The target is an XRE family transcriptional regulator, or possibly one domain of it: MTKRVFEDIKAGLEEAIAIAQGDIGEARIHVPSSIDVRGLRKRLGLTQGQFADRYGFSIGAVRDWEQGRATPEGATRAFLLVIEREPEAVERALRAA

The starting binder is an antibody Fv: VH: QVQLQQSGPGLVKPSGTLSLTCAVSGASISSSYPWSWVRQSPGRGLEWIGGILDSGNINYSPSLKSRVTMSVDQPKNQFSLHLTSVTAADTAVYYCARLGGPNDYWGQGTLVTVSS VL: DIQLTQSPSSLSVSVGDRVTITCRASQAIDDQLAWYQQKPGKAPKLLLYATDILKSGVPSRFSGSGSGTDFTLTISSLQPEDFATYYCQHYDNKYFFGGGTKVEIK

The site centres on a target loop, Gly45 to Thr47, and the helical stretch before it, Arg41 to Leu44. Gln50, Arg54, Glu88, Glu91 and Arg95, also in target helices, complete a surface rich in positive charge. At the start, light-chain aspartates form salt bridges with target Arg38, Arg41 and Lys42, while the heavy chain gathers around target Arg54.

All structures and outcomes here are computed, with effects on binding inferred from scoring modelled complexes rather than measured. Numbering is sequential along each chain and follows no antibody scheme.

## Candidate 1

Q: What comes of swapping heavy-chain Ser32 to Ala in CDR-H1 and light-chain Asn93 to Asp in CDR-L3?

A: The pair is predicted to improve binding and becomes the parent sequence. Heavy-chain Ser32 hydrogen-bonds to target Glu91 and, through its backbone, to target Arg54, whereas alanine simply rests against that arginine. Light-chain position 93 makes no lasting contact either way. Its new negative charge may suit the basic site, but neither swap is tested alone.

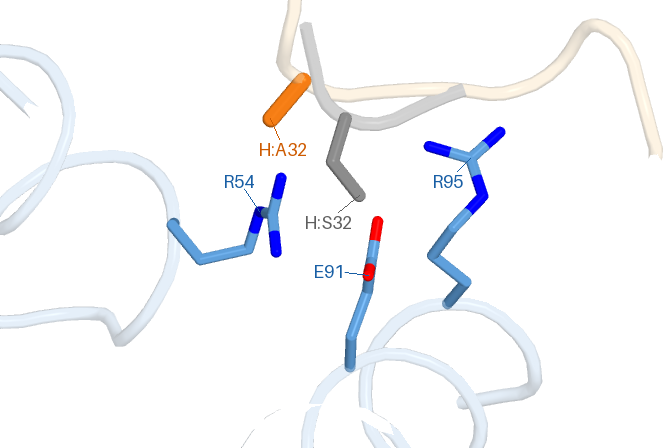
Heavy-chain Ser32 to Ala, with the old side chain gray, the new one orange, and target Arg54, Glu91 and Arg95 blue. Here and below, any dashes link polar atoms that lie close in one sampled model; the text counts only contacts that most of the models share.

## Candidate 2

Q: How does heavy-chain Asp54 to Leu, in CDR-H2, fare?

A: It is superior by the score and is kept. The aspartate's salt bridge, by now with target Arg95, disappears, and leucine finds no regular partner. However, heavy-chain Ala32 gains a backbone hydrogen bond to target Arg54 and packing against target Glu91, while the light-chain Asp92 backbone bonds to target Gln50. The benefit may come from this resettling of the interface.

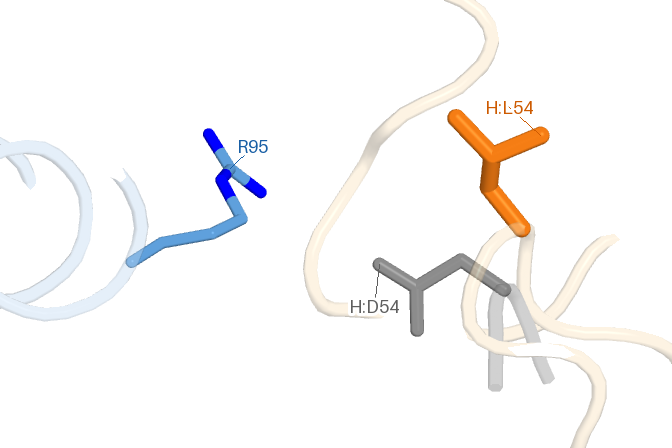
Heavy-chain Asp54 to Leu beside target Arg95.

## Candidate 3

Q: What about heavy-chain Ser30 to Asn in CDR-H1, heavy-chain Leu53 to Ser in CDR-H2 and light-chain Tyr91 to Arg in CDR-L3?

A: This is expected to be a stronger binder, and all three swaps enter the parent sequence. Heavy-chain position 30 trades a backbone hydrogen bond to target Arg95 for a glancing contact, and the other two new residues do not steadily engage the target. Elsewhere, heavy-chain Leu54 now lies against target Gln50, and light-chain Gln32 meets target Leu46 and bonds to its backbone. Heavy-chain Tyr33 loses contacts with target Leu44, Leu46 and Arg54. The gain appears indirect and cannot be assigned to one swap.

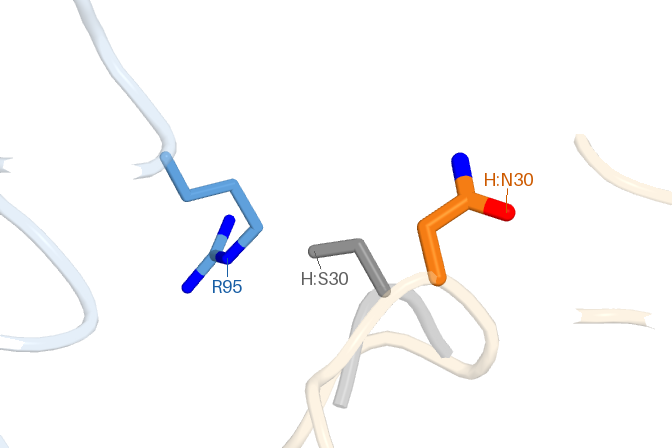
Heavy-chain Ser30 to Asn near target Arg95.

## Candidate 4

Q: What follows from heavy-chain Gly101 to His in CDR-H3, light-chain Asp31 to Tyr in CDR-L1 and light-chain Ala50 to Glu in CDR-L2?

A: They are predicted to impair binding severely and are dropped. In the parent sequence, light-chain Asp31 pairs with target Arg41 and joins light-chain Ala50 against target Lys42, while heavy-chain Gly101 skims target Leu44 and Gly45. The candidate cannot be placed reliably, so a lost salt bridge and crowding are only possible explanations.

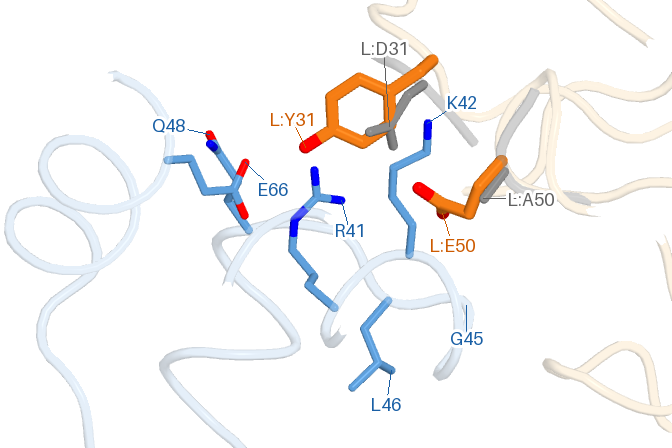
Light-chain Asp31 to Tyr and Ala50 to Glu, overlaid on the earlier pose, with target Arg41, Lys42, Gly45 and Leu46.

## Candidate 5

Q: What does heavy-chain Gly101 to Asp do by itself?

A: It is expected to hurt greatly, so glycine stays. No dependable complex emerges. Since the glycine only brushes target Leu44 and Gly45, its value may lie in leaving room or allowing a backbone shape that other residues resist.

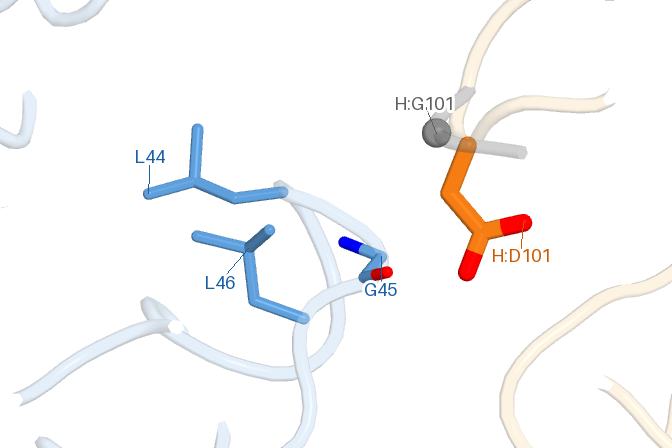
Heavy-chain Gly101 to Asp, overlaid on the earlier pose, with target Leu44, Gly45 and Leu46.

## Candidate 6

Q: How do heavy-chain Tyr33 to Gly in CDR-H1 and light-chain Ile53 to Asp in CDR-L2 perform?

A: The candidate is far inferior by the score and is set aside. In the parent sequence, the tyrosine hydrogen-bonds to target Glu88 and the isoleucine leans on target Lys42. Glycine cannot make that side-chain bond, and aspartate offers little nonpolar surface for the lysine's carbon chain. Either could matter, but the new arrangement is too uncertain to tell.

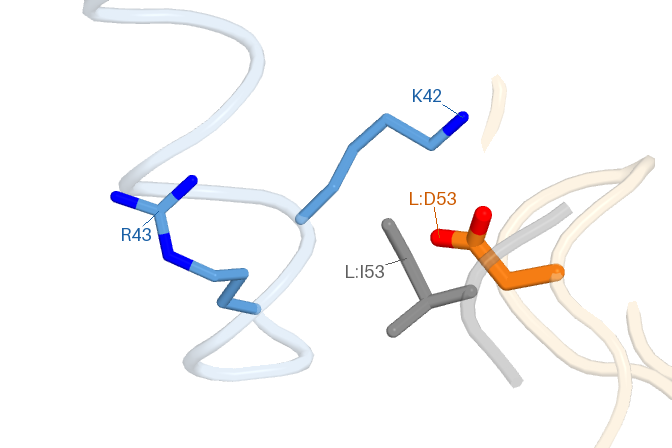
Light-chain Ile53 to Asp with target Lys42 and Arg43.

## Candidate 7

Q: What happens with heavy-chain Asn30 to Tyr and, in CDR-L1, light-chain Gln32 to Phe?

A: A much weaker binder is expected, and the parent sequence stands. The new tyrosine packs against target Arg95. The phenylalanine keeps contact with target Thr47 but loses target Leu46, having no polar group for its backbone. Heavy-chain Tyr33 recovers its earlier contacts while heavy-chain Leu54 leaves target Gln50. This largely reverses the rearrangement in candidate 3, which may explain the decline.

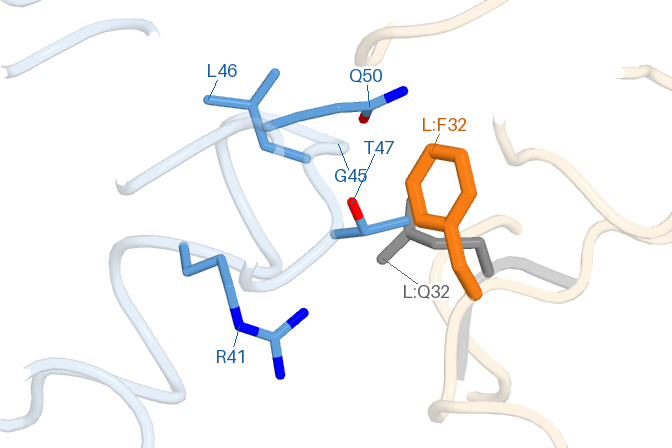
Light-chain Gln32 to Phe with target Gly45, Leu46, Thr47 and Gln50.

## Candidate 8

Q: Where do heavy-chain Ala32 to Val, heavy-chain Tyr33 to Thr and light-chain Ile53 to Tyr lead?

A: They are predicted to impair binding sharply and are not kept. The light-chain tyrosine bonds to the backbone of target Gly39 and covers target Lys42 and Arg43. CDR-H1, however, loses its hydrogen bonds to target Arg54 and Glu88, as valine merely grazes the surface and threonine has no stable partner. Those losses plausibly outweigh the additions.

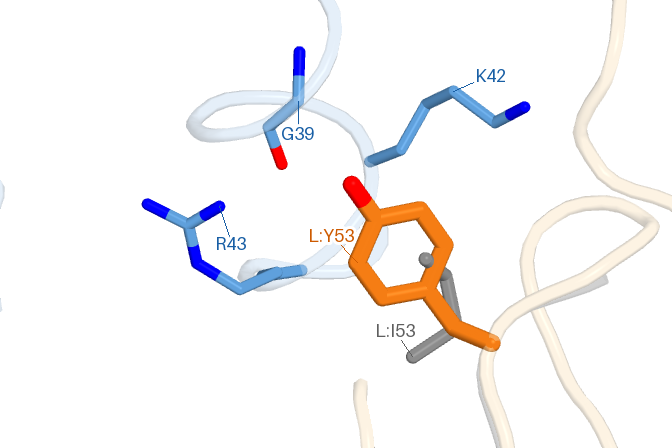
Light-chain Ile53 to Tyr with target Gly39, Lys42 and Arg43.

## Candidate 9

Q: What is the effect of heavy-chain Ala32 to Arg, light-chain Gln32 to Tyr and, in the framework, light-chain Tyr49 to Arg?

A: The set is far inferior by the score and is discarded. Heavy-chain Arg32 preserves alanine's contacts. Light-chain Tyr32 bonds to target Gln48 instead of Leu46. Light-chain Arg49 keeps the bond to the target Arg43 backbone but loses the ring's packing against target Arg43 and Gly45, and brings positive charge to a basic patch. New salt bridges to target Arg38 and a backbone bond from heavy-chain Gly101 to target Gly45 apparently do not compensate.

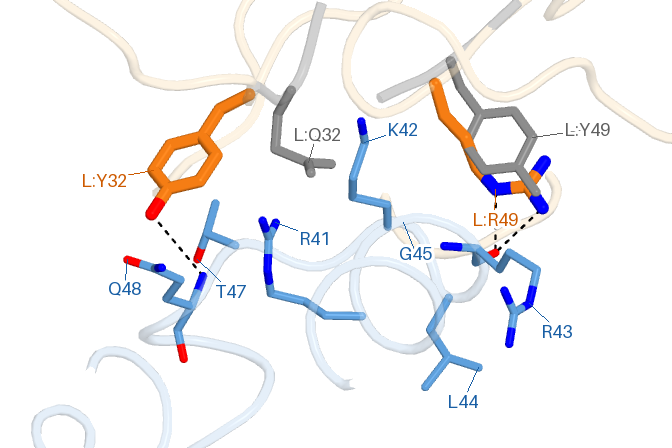
Light-chain Gln32 to Tyr and Tyr49 to Arg with target Arg43, Gly45, Thr47 and Gln48.

## Candidate 10

Q: How does CDR-L2 respond to light-chain Asp52 to Gln and Ile53 to Trp?

A: The swaps are expected to hurt badly, and neither is retained. Both original residues hold target Lys42, one by charge and one by packing. Glutamine cannot form the salt bridge and tryptophan may be too bulky, though there is no trustworthy model to confirm either cause.

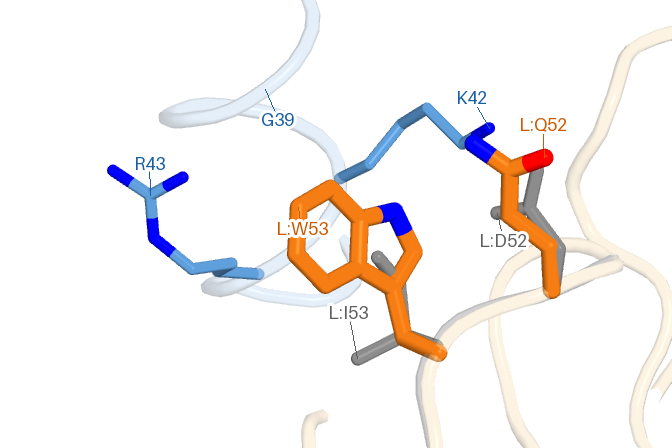
Light-chain Asp52 to Gln and Ile53 to Trp, overlaid on the earlier pose, with target Gly39, Lys42 and Arg43.

## Candidate 11

Q: What of heavy-chain Tyr33 to Lys, heavy-chain Pro102 to Ile in CDR-H3 and light-chain Asp30 to Asn in CDR-L1?

A: This is expected to be a far weaker binder, leaving the parent sequence unchanged. The lysine loses tyrosine's bond to target Glu88 and sits near target Arg54, where repulsion is likely. Heavy-chain Ala32 also loses its bond to that arginine, and light-chain Gln32 its packing against target Leu46. Isoleucine, like proline, makes only faint contact, while asparagine adds a bond to target Gln48.

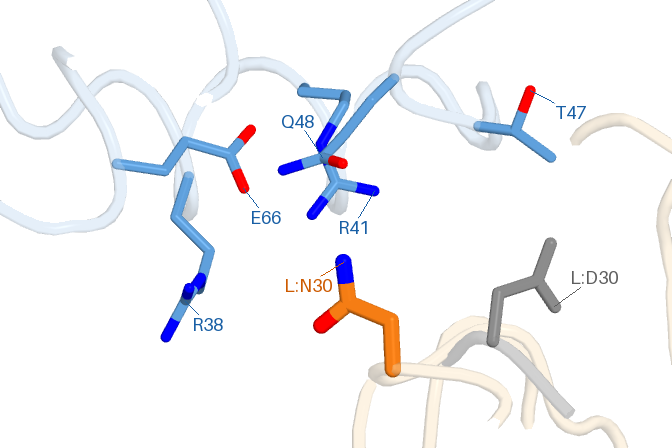
Light-chain Asp30 to Asn with target Arg38, Arg41, Thr47 and Gln48.

## Candidate 12

Q: How do heavy-chain Leu54 to Ile, heavy-chain Gly101 to Ser and light-chain Asp30 to Tyr turn out?

A: Binding is predicted to be heavily impaired, so none is adopted. The complex is too uncertain to show whether isoleucine keeps leucine's contact with target Gln50, or where the tyrosine goes. Candidate 5 makes the loss of glycine a reasonable suspect.

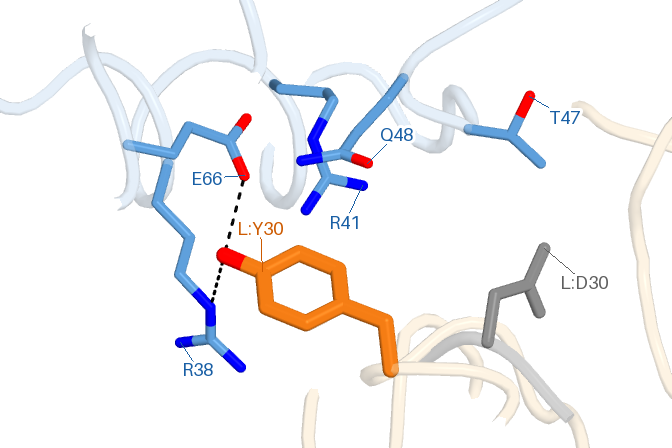
Light-chain Asp30 to Tyr with target Arg38, Arg41, Thr47 and Gln48.

## Candidate 13

Q: What results from light-chain Ala50 to Trp and, in CDR-L3, light-chain Asp92 to His?

A: By the score the pair is far inferior, and it is dropped. The alanine sits against target Lys42, while the aspartate only just reaches target Gln50. A large ring may not fit in alanine's place, and losing an acid may reduce attraction to the site, but no reliable placement is available to check.

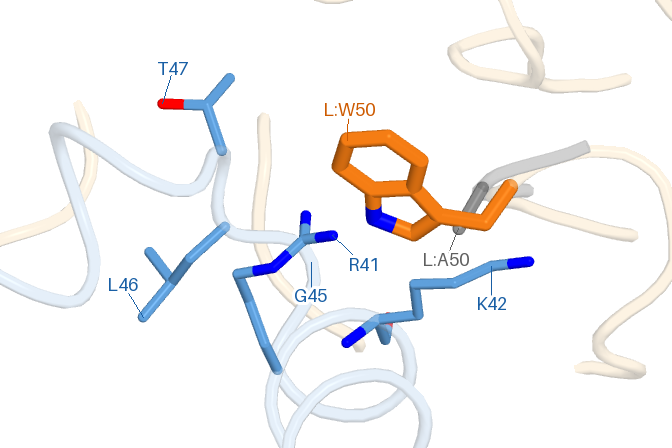
Light-chain Ala50 to Trp with target Arg41, Lys42, Gly45 and Leu46.

## Candidate 14

Q: What do heavy-chain Tyr33 to Leu, light-chain Asp30 to Tyr and light-chain Asp92 to Ala bring?

A: They are expected to hurt, and the parent sequence remains. Where aspartate only brushes target Thr47, light-chain Tyr30 hydrogen-bonds to target Arg38, Glu66 and Gln67. Light-chain position 92 stays marginal. Meanwhile heavy-chain Leu33 cannot bond to target Glu88, the bonds to target Arg54 and the Leu46 backbone vanish, and heavy-chain Leu54 leaves target Gln50. New contacts at the edge seem a poor exchange for these.

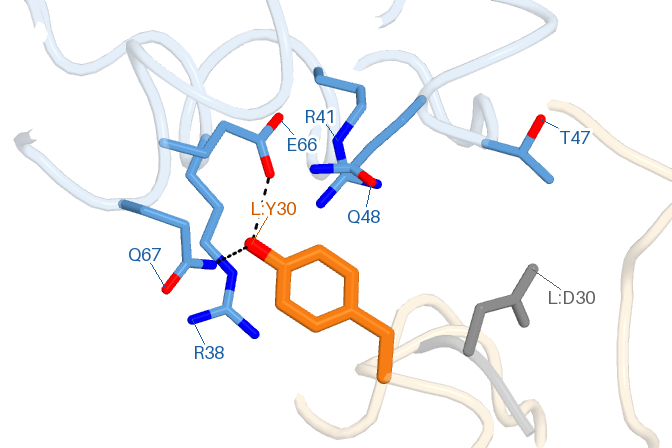
Light-chain Asp30 to Tyr with target Arg38, Gln48, Glu66 and Gln67.

## Candidate 15

Q: How do heavy-chain Ala32 to Ser and light-chain Gln32 to Met compare with the parent sequence?

A: Predicted binding is about the same, and the swaps are not carried forward. Serine keeps alanine's contacts and adds hydrogen bonds to target Glu91 and Arg95. Methionine gives up the bond to the target Leu46 backbone but lies along target Gly45, Leu46 and Thr47. Flexible packing may substitute for that bond, or the two swaps may offset each other.

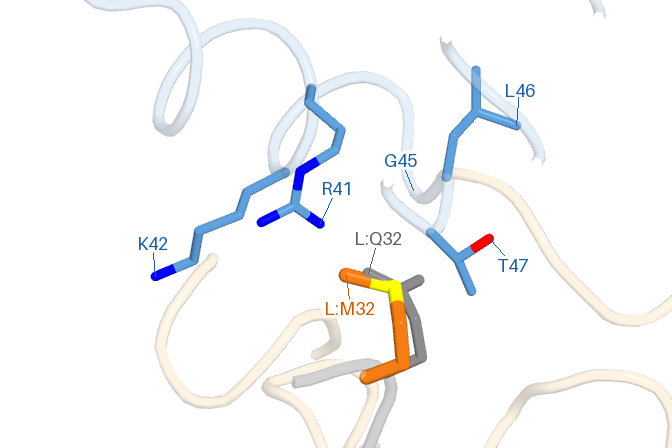
Light-chain Gln32 to Met with target Gly45, Leu46 and Thr47.

## Candidate 16

Q: What comes of heavy-chain Asn59 to Leu in CDR-H2?

A: It is roughly level by the score, so asparagine stays. Neither side chain consistently reaches the target, which probably explains the indifference.

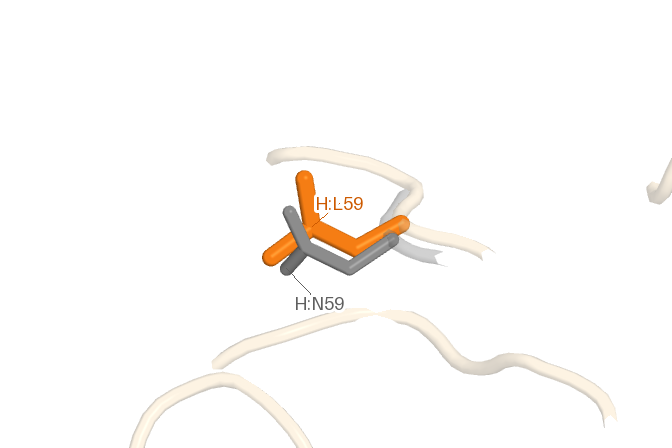
Heavy-chain Asn59 to Leu, with no target residue near enough to draw.

## Candidate 17

Q: How do heavy-chain Ala32 to Ser, Leu54 to Asp and Pro102 to Phe fare together?

A: They are predicted to impair binding greatly and are not kept. Aspartate forms a salt bridge with target Arg54, which heavy-chain Tyr33 also engages, and phenylalanine rests on target Leu44. Yet leucine's contact with target Gln50 is gone, and serine lacks alanine's hold on target Arg54 and Glu91. Serine is tolerated in candidate 15, whereas candidate 2 favors leucine over aspartate, so that reversal probably contributes. The phenylalanine's part is unresolved.

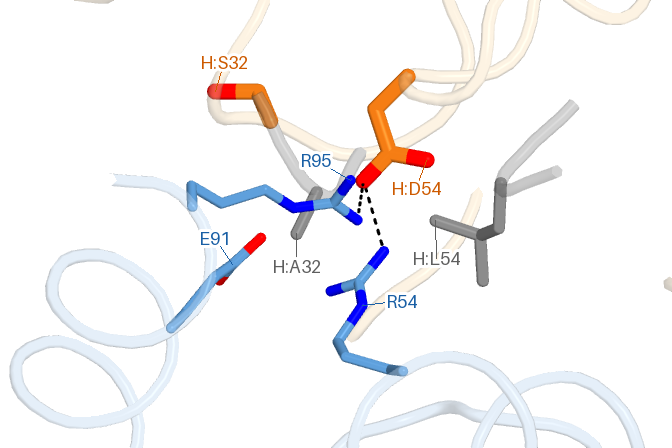
Heavy-chain Leu54 to Asp and Ala32 to Ser, with the old binder overlaid on the new pose, beside target Arg54, Glu91 and Arg95.

## What the target wants

The best design is candidate 3, which includes the swaps of candidates 1 and 2 and is expected to be a far stronger binder than the start: VH: QVQLQQSGPGLVKPSGTLSLTCAVSGASINSAYPWSWVRQSPGRGLEWIGGISLSGNINYSPSLKSRVTMSVDQPKNQFSLHLTSVTAADTAVYYCARLGGPNDYWGQGTLVTVSS VL: DIQLTQSPSSLSVSVGDRVTITCRASQAIDDQLAWYQQKPGKAPKLLLYATDILKSGVPSRFSGSGSGTDFTLTISSLQPEDFATYYCQHRDDKYFFGGGTKVEIK

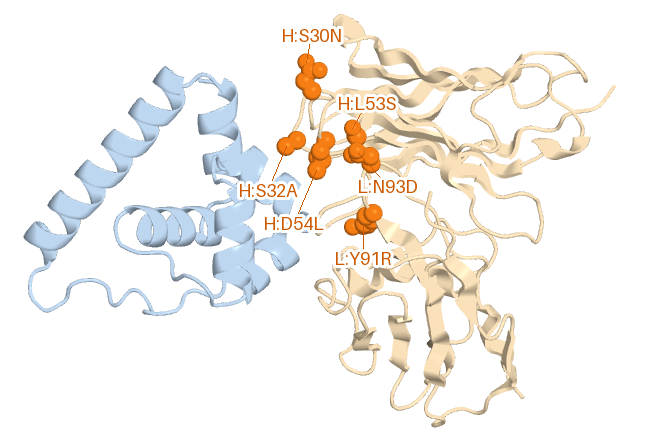
The whole final complex, with the target pale blue, the binder pale orange and side chains that differ from the start as orange spheres.

In this confidently modelled interface, the predictions favor acids and close packing around the target's basic helix. Light-chain Asp31 and Asp52 pair with target Arg41 and Lys42, compact nonpolar light-chain Ala50 and Ile53 meet that lysine, and aromatic light-chain Tyr49 covers target Arg43 and Gly45. At light-chain position 32 they favor a flexible side chain that reaches target Leu46, either glutamine or perhaps methionine.

They also favor heavy-chain Ala32, or possibly serine, with its backbone bonded to target Arg54, heavy-chain Tyr33 bonded to target Glu88, and nonpolar heavy-chain Leu54 against target Gln50. Heavy-chain position 101 does best as glycine. These last two preferences rest on single swaps, while the others are inferred from contacts and combined swaps.

The predictions argue against a side chain at heavy-chain position 101 and, less certainly, against replacing heavy-chain Tyr33, removing the salt-bridging light-chain acids, or placing large rings at light-chain positions 32, 50 and 53. Added contacts are not expected to help when they cost the existing hold on the target loop or the helices beside it.